The target is the major tail protein from Micromonosporaceae.

Target sequence: MTQPMPTAVTTNGTVAVKIVQAIAAPAAPVVTEVNAVSSVDLSCYLTGDGYAAETSENTVEDPRLCSKQIFEARGDFTDTLEITYVFNPASPTDDGARLALPPGTAAFLVTRWAVDSEDAFAASDLVDVIPFEAGIQRKQAPTRNGVHRITQKLFITGPVQRDVAIVGGG

Starting minibinder: SIYVDLAGYRFELTIERNDDGLPVLRFVNEETRLIVRLEAIPFDDELYYEVTLRDADTNYVLRHAEVDTFDEAMRRARELVREVLQ

The predicted pose of the binder on its target:
Amino acid sequence: MTQPMPTAVTTNGTVAVKIVQAIAAPAAPVVTEVNAVSSVDLSCYLTGDGYAAETSENTVEDPRLCSKQIFEARGDFTDTLEITYVFNPASPTDDGARLALPPGTAAFLVTRWAVDSEDAFAASDLVDVIPFEAGIQRKQAPTRNGVHRITQKLFITGPVQRDVAIVGGG
Amino acid sequence: SIYVDLAGYRFELTIERNDDGLPVLRFVNEETRLIVRLEAIPFDDELYYEVTLRDADTNYVLRHAEVDTFDEAMRRARELVREVLQ
């Protein structure tokens, strides 16, 4: 006897990642902000595991010789965001990620999950919005059969919004 | 407790380990509500040092630096504190 299965979306081609220069209210990003001409689509530059976000609950321990006390502070902290992307300095049309992320760049990372990455960002899309400042672009050592890649920290500079809806028109 | 002067401000130092077993130096000043976090990070076959100056209440990064030596990391830590508090 076969039971019905929930519909699932595969991960291939269903994550969109975009650098957005300015968002006035990150909890209600406006479609014209997200699709501004200054925005840069990172989706096809990121390697298959090239988007790594780490969220931790901060715990402060006071380790004394005779006792062990744990002081906990809870919050939704993404302490680091690290991306790995391909680059090609000989071909500017294939180098968009590196050109958009010089060290010190302050912007917003807007991500959309489980929707075809080729679809333009639109009103009502649920997105995560992450304010960041870019760290140093670190070239990975080449491998014999690999592609040239950069690993780069993106430092979280403010509150992260999760599953917020893009607002149309305003 | 161990205290370190960063740019004329007194910070309490604690030492932790990251997931790679490497040291993380955490400098806290309760009066200014600042944290400086200095972490040794492996990359390929080398180490680099990540310095962040953070708001102690939110953990948001106010300033950052990535450098190749511990001495440069300490110099940048002092500079970042100076930039925010002056």

Every structure and binding effect described here is computed, not measured.

The first trial is Y60R/H64Y. In the starting design, our initial reference, binder loop residue Tyr60 lies against target Thr157, Gly158 and Pro159, while His64 on binder strand 6 touches target Glu133 and Phe155. The pair is predicted to weaken binding greatly. The variant cannot be placed reliably on the target, and either edit could be responsible.

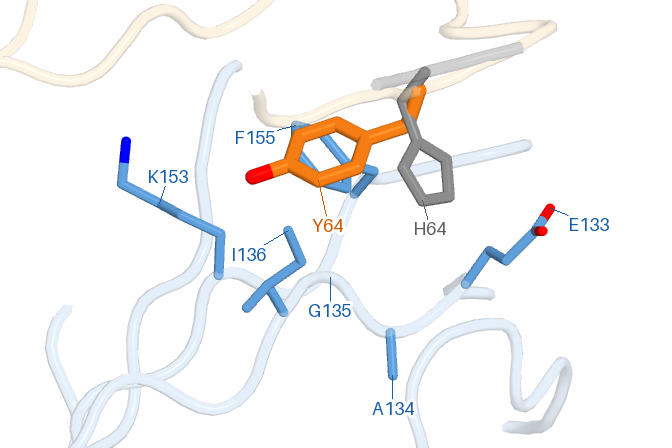
H64Y laid onto the reference pose near target Glu133 and Phe155, with the old side chain gray, the new one orange and target residues blue. Only one of the repeated predictions is pictured each time, with dashes for its possible hydrogen bonds; the discussion ignores those that don't recur across predictions.

Next comes E50D/Y60Q. Glu50, on binder strand 5, forms a salt bridge with target Lys153 and touches Phe155; binder Tyr60 covers the target loop around Gly158. The calculation strongly disfavors this variant. No dependable complex emerges, perhaps because aspartate is too short for the bridge or glutamine lacks the ring's broad surface.

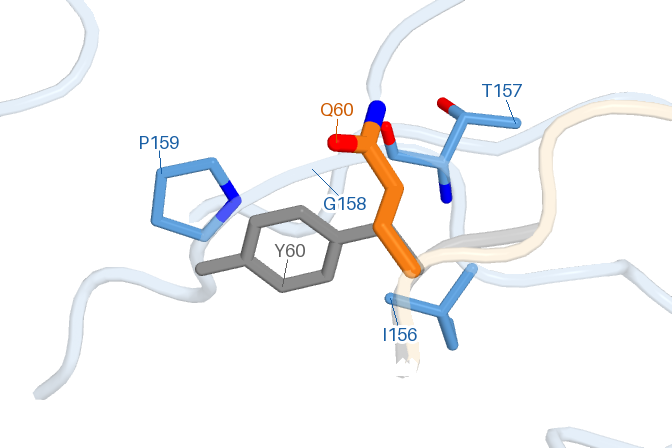
Y60Q superimposed on the reference pose beside target Ile156 through Pro159.

In I41Y/D44N, Ile41 on binder strand 4 starts out grazing target Lys153, and binder loop residue Asp44 hydrogen-bonds to the backbone of target Ala141. The combination is predicted to boost binding and becomes the reference. Binder Tyr41 rests against target Lys153 and hydrogen-bonds to Arg138. Binder Asn44 keeps the original bond, adds one to the backbone of target Lys139 and touches Gln140. Tyrosine's reach and the amide's ability to donate hydrogen bonds may both help.

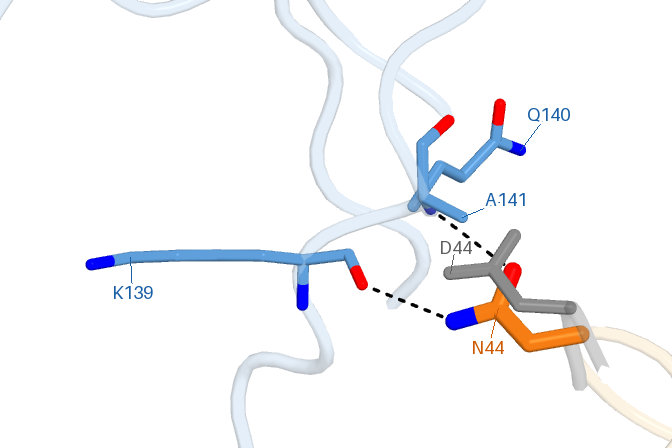
D44N beside target Lys139, Gln140 and Ala141.

E16L replaces a glutamate on binder strand 2 that has no lasting target contact. The result is a better predicted binder and is carried forward. The pose shifts, and binder Leu16 meets target Asn58, Thr59 and Val60. Binder Ile15 and Arg17 gain backbone hydrogen bonds with target Glu61 and Thr59, respectively. Leucine is easier to bury than a charged group, which may let these backbones approach.

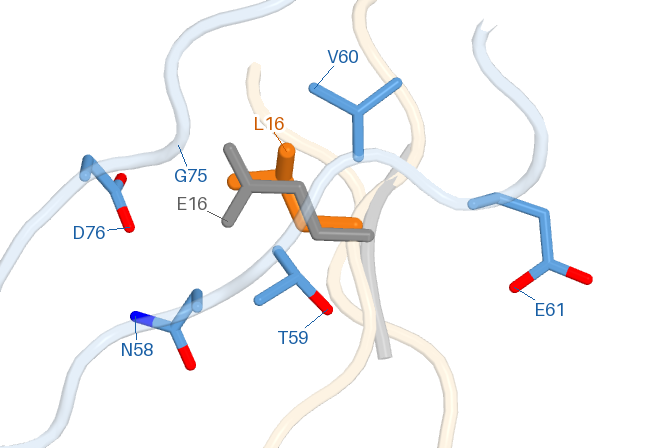
E16L near target Asn58, Thr59 and Val60, with the old binder laid onto the new pose.

R54K changes an arginine on binder strand 5, also without a consistent target partner. This edit is predicted to be deleterious, so the reference stands. Binder Lys54 forms a salt bridge with target Asp79, but the pose moves and binder Ile15 loses its backbone bond to target Glu61. Losses along strand 2 may outweigh the new charge pair.

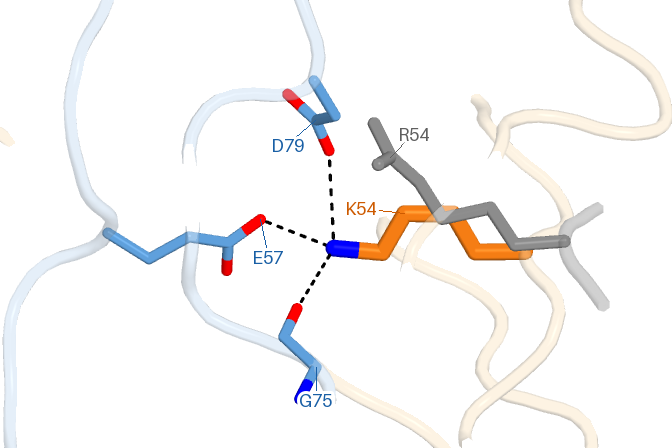
R54K with target Glu57, Gly75 and Asp79.

Y60P/E66T alters binder Tyr60, which lies against target Thr157 through Pro159, and Glu66 on binder strand 6, which touches target Phe155 and hydrogen-bonds to the Ile136 backbone. Together they are predicted to diminish binding sharply. The binder's placement becomes uncertain. Proline may distort the loop, or threonine may fall short of the target backbone.

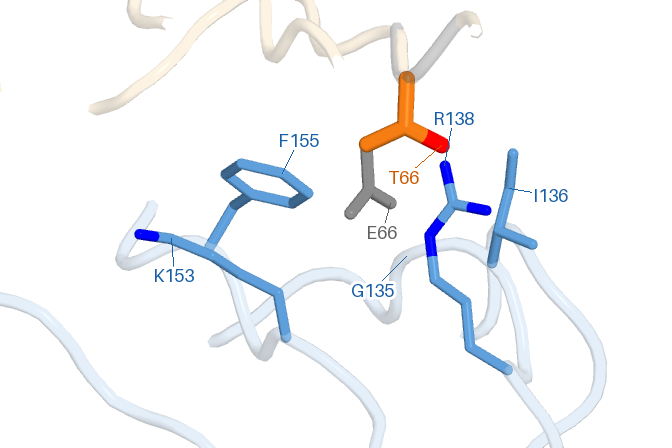
E66T overlaid on the reference pose near target Ile136, Arg138 and Phe155.

T52V/R54K pairs an edit at Thr52, which touches target Phe155 from binder strand 5, with the earlier replacement of the unengaged binder Arg54. The calculation favors this pair, and both edits enter the reference. Binder Val52 keeps the Phe155 contact. In a shifted pose, binder Lys54 and Arg37 both form salt bridges with target Asp79, and binder Asn59 bonds to the backbone of target Thr78. However, binder Ile15 again loses its backbone bond, and binder Glu50 nears the like-charged Asp79. Since R54K alone is disfavored, valine makes the difference here, probably because a methyl group suits the aromatic ring better than a hydroxyl.

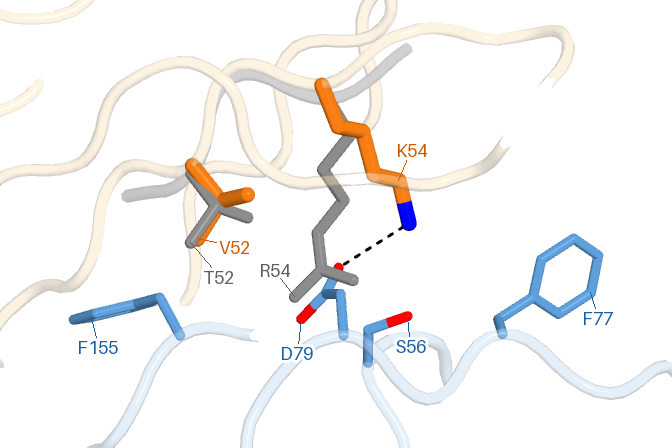
T52V/R54K with target Phe77, Asp79 and Phe155.

In N18P/F43M, binder Asn18 only brushes target Asn58, whereas Phe43 on binder strand 4 sits against target Arg138, Lys139, Gln140 and Thr151. This is a much poorer predicted binder. Binder Pro18 makes no lasting contact, Met43 retains only target Arg138, and binder Tyr41 and Asn44 lose hydrogen bonds as the pose shifts. Removing the ring may loosen this patch, though proline could also disrupt strand 2.

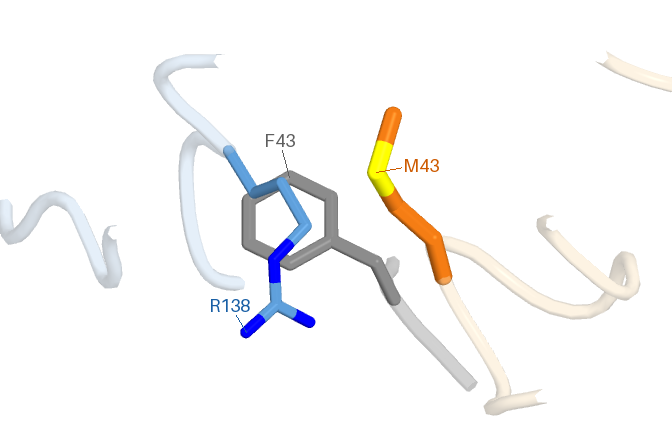
F43M beside target Arg138, with the old binder laid onto the new pose.

R37L replaces the arginine on binder strand 4 that pairs with target Asp79. It is predicted to weaken binding. Leucine scarcely reaches the aspartate, and binder Asn59 loses its bond to target Thr78, suggesting that the salt bridge steadies neighboring contacts.

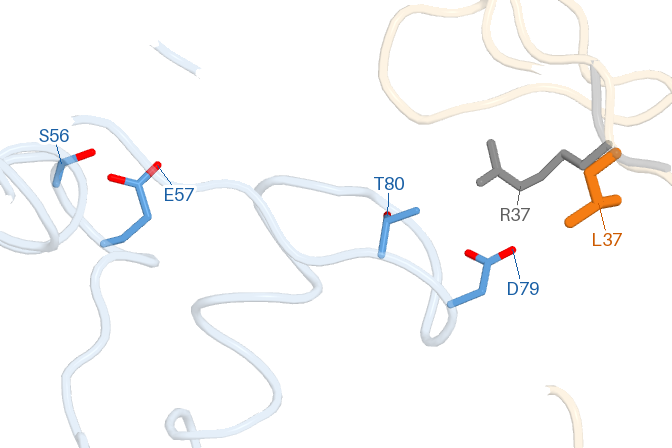
R37L near target Asp79 and Thr80.

I15K edits binder Ile15, which now has no persistent target contact. The change is predicted to be neutral and is not kept. Binder Lys15 merely skims target Glu61 and Asp62. Salt bridges appear elsewhere while binder Tyr41 loses its hydrogen bond, so gains and losses may cancel.

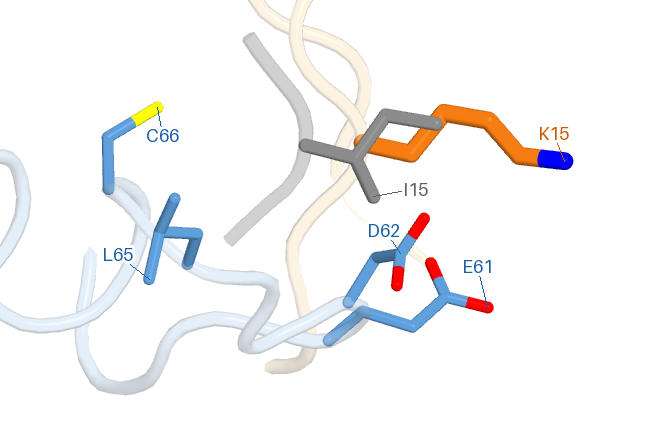
I15K near target Glu61 and Asp62.

Along the same binder strand, R17Y replaces an arginine in glancing contact with target Asn58 and Thr59. Predicted binding is essentially unchanged, and the reference stays. The tyrosine finds no stable partner, so this side chain probably contributes little.

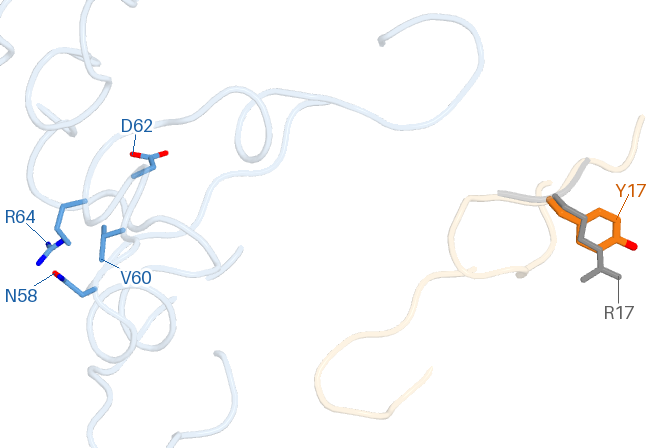
R17Y with target Asn58, Val60, Asp62 and Arg64.

R37Q/E39S changes binder Arg37, the partner of target Asp79, and binder Glu39, which does not engage the target. The pair is disfavored by the calculation. Binder Ser39 remains unengaged, Gln37 hardly meets the aspartate, and the bond to target Thr78 disappears again. The resemblance to R37L points to the missing positive charge, although serine's effect is not isolated.

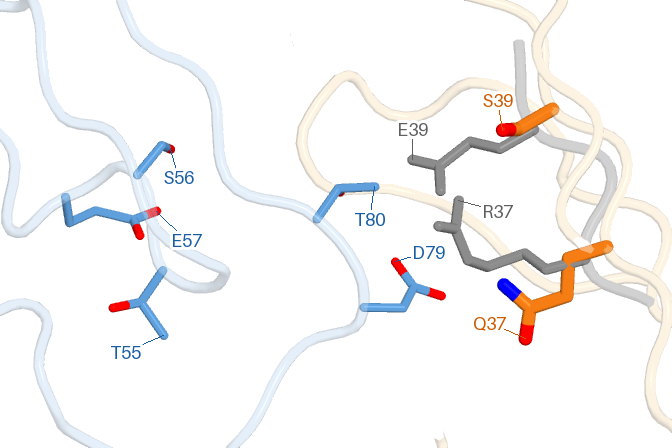
R37Q/E39S near target Ser56, Glu57 and Asp79.

E39P/E66D combines another edit at the unengaged binder Glu39 with one at Glu66, which contacts the target's Ile136 backbone and Phe155 ring. It is predicted to be highly deleterious. Binder Asp66 still touches Ile136 but loses the hydrogen bond and ring contact, and the bridge from binder Glu50 to target Lys153 breaks. The shorter acid may lack reach, while proline, still without a partner, may disturb strand 4.

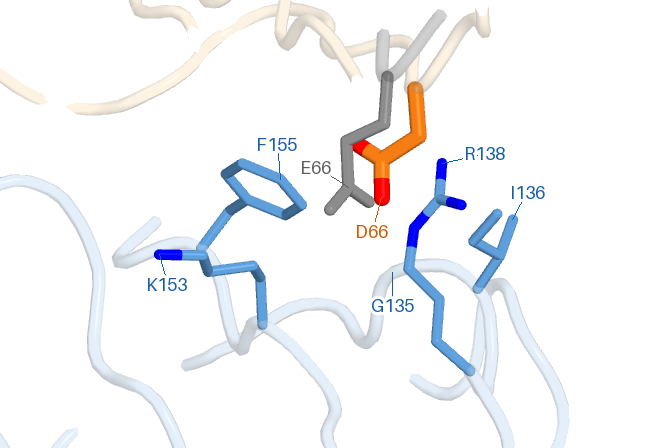
E66D beside target Ile136, Lys153 and Phe155.

D19Q/F43Y involves binder loop residue Asp19, which grazes target Asn58, and binder Phe43, seated against target Arg138 through Gln140 and Thr151. These edits are predicted to diminish binding. Binder Gln19 remains peripheral, while Tyr43 keeps the ring contacts and adds hydrogen bonds to the target backbone. Binder Asn44 loses touch with target Gln140, but the contacts do not clearly explain the outcome.

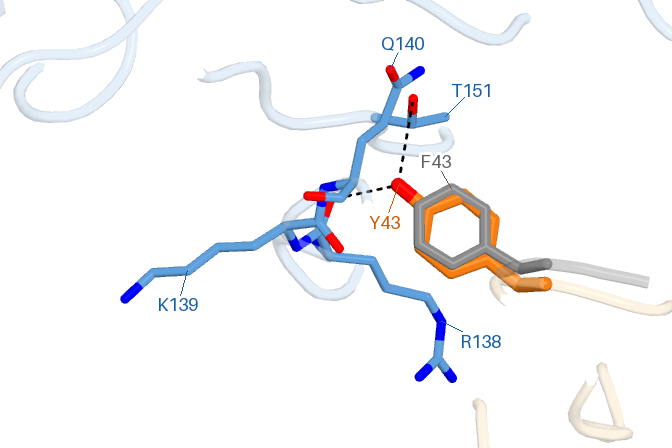
F43Y with target Arg138, Lys139, Gln140 and Thr151.

D19N/V61F changes the same peripheral aspartate along with binder loop residue Val61, which nestles against target Asp79, Phe155 and Ile156 and pairs backbones with Ile156. The variant is a far poorer predicted binder. Its position on the target is unresolved. Phenylalanine may be too bulky here, though the asparagine's role cannot be separated.

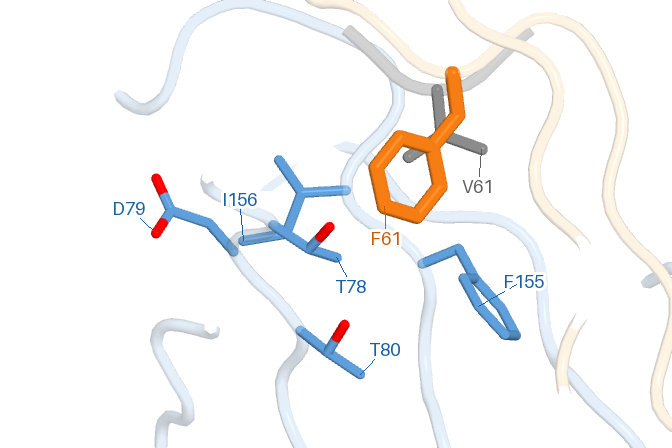
V61F laid onto the reference pose near target Asp79, Phe155 and Ile156.

The best design overall carries E16L/I41Y/D44N/T52V/R54K. It is a far better predicted binder than the start, with a confidently modelled interface.

Final sequence: SIYVDLAGYRFELTILRNDDGLPVLRFVNEETRLIVRLEAYPFNDELYYEVVLKDADTNYVLRHAEVDTFDEAMRRARELVREVLQ

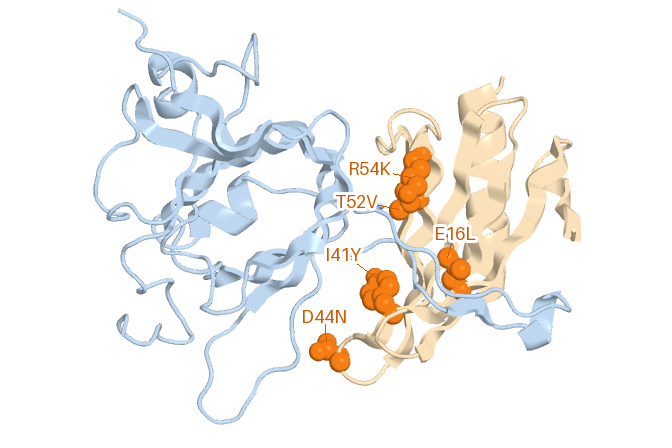
The final complex, with the target pale blue, the binder pale orange and side chains that differ from the start as orange spheres.

Against this target, the predictions favor compact nonpolar side chains at binder positions 52 and 61 beside target Phe155. Long acidic side chains at binder positions 50 and 66 reach target Lys153 and the Ile136 backbone, while binder His64 meets target Glu133 and binder Tyr60 covers the target's Gly158 loop. Around target Arg138 through Ala141, the preferred binder residues are aromatic Tyr41 and Phe43 plus the amide of Asn44. Most of these preferences rest on paired edits; single edits support nonpolar binder Leu16 and a positive binder Arg37 facing target Asp79.

The calculations disfavor variants that introduce proline, shorten the interface glutamates, enlarge binder Val61 or replace binder Phe43 or Tyr60. An added salt bridge or hydrogen bond does not by itself ensure stronger predicted binding, so each should be weighed against what changes elsewhere in the interface.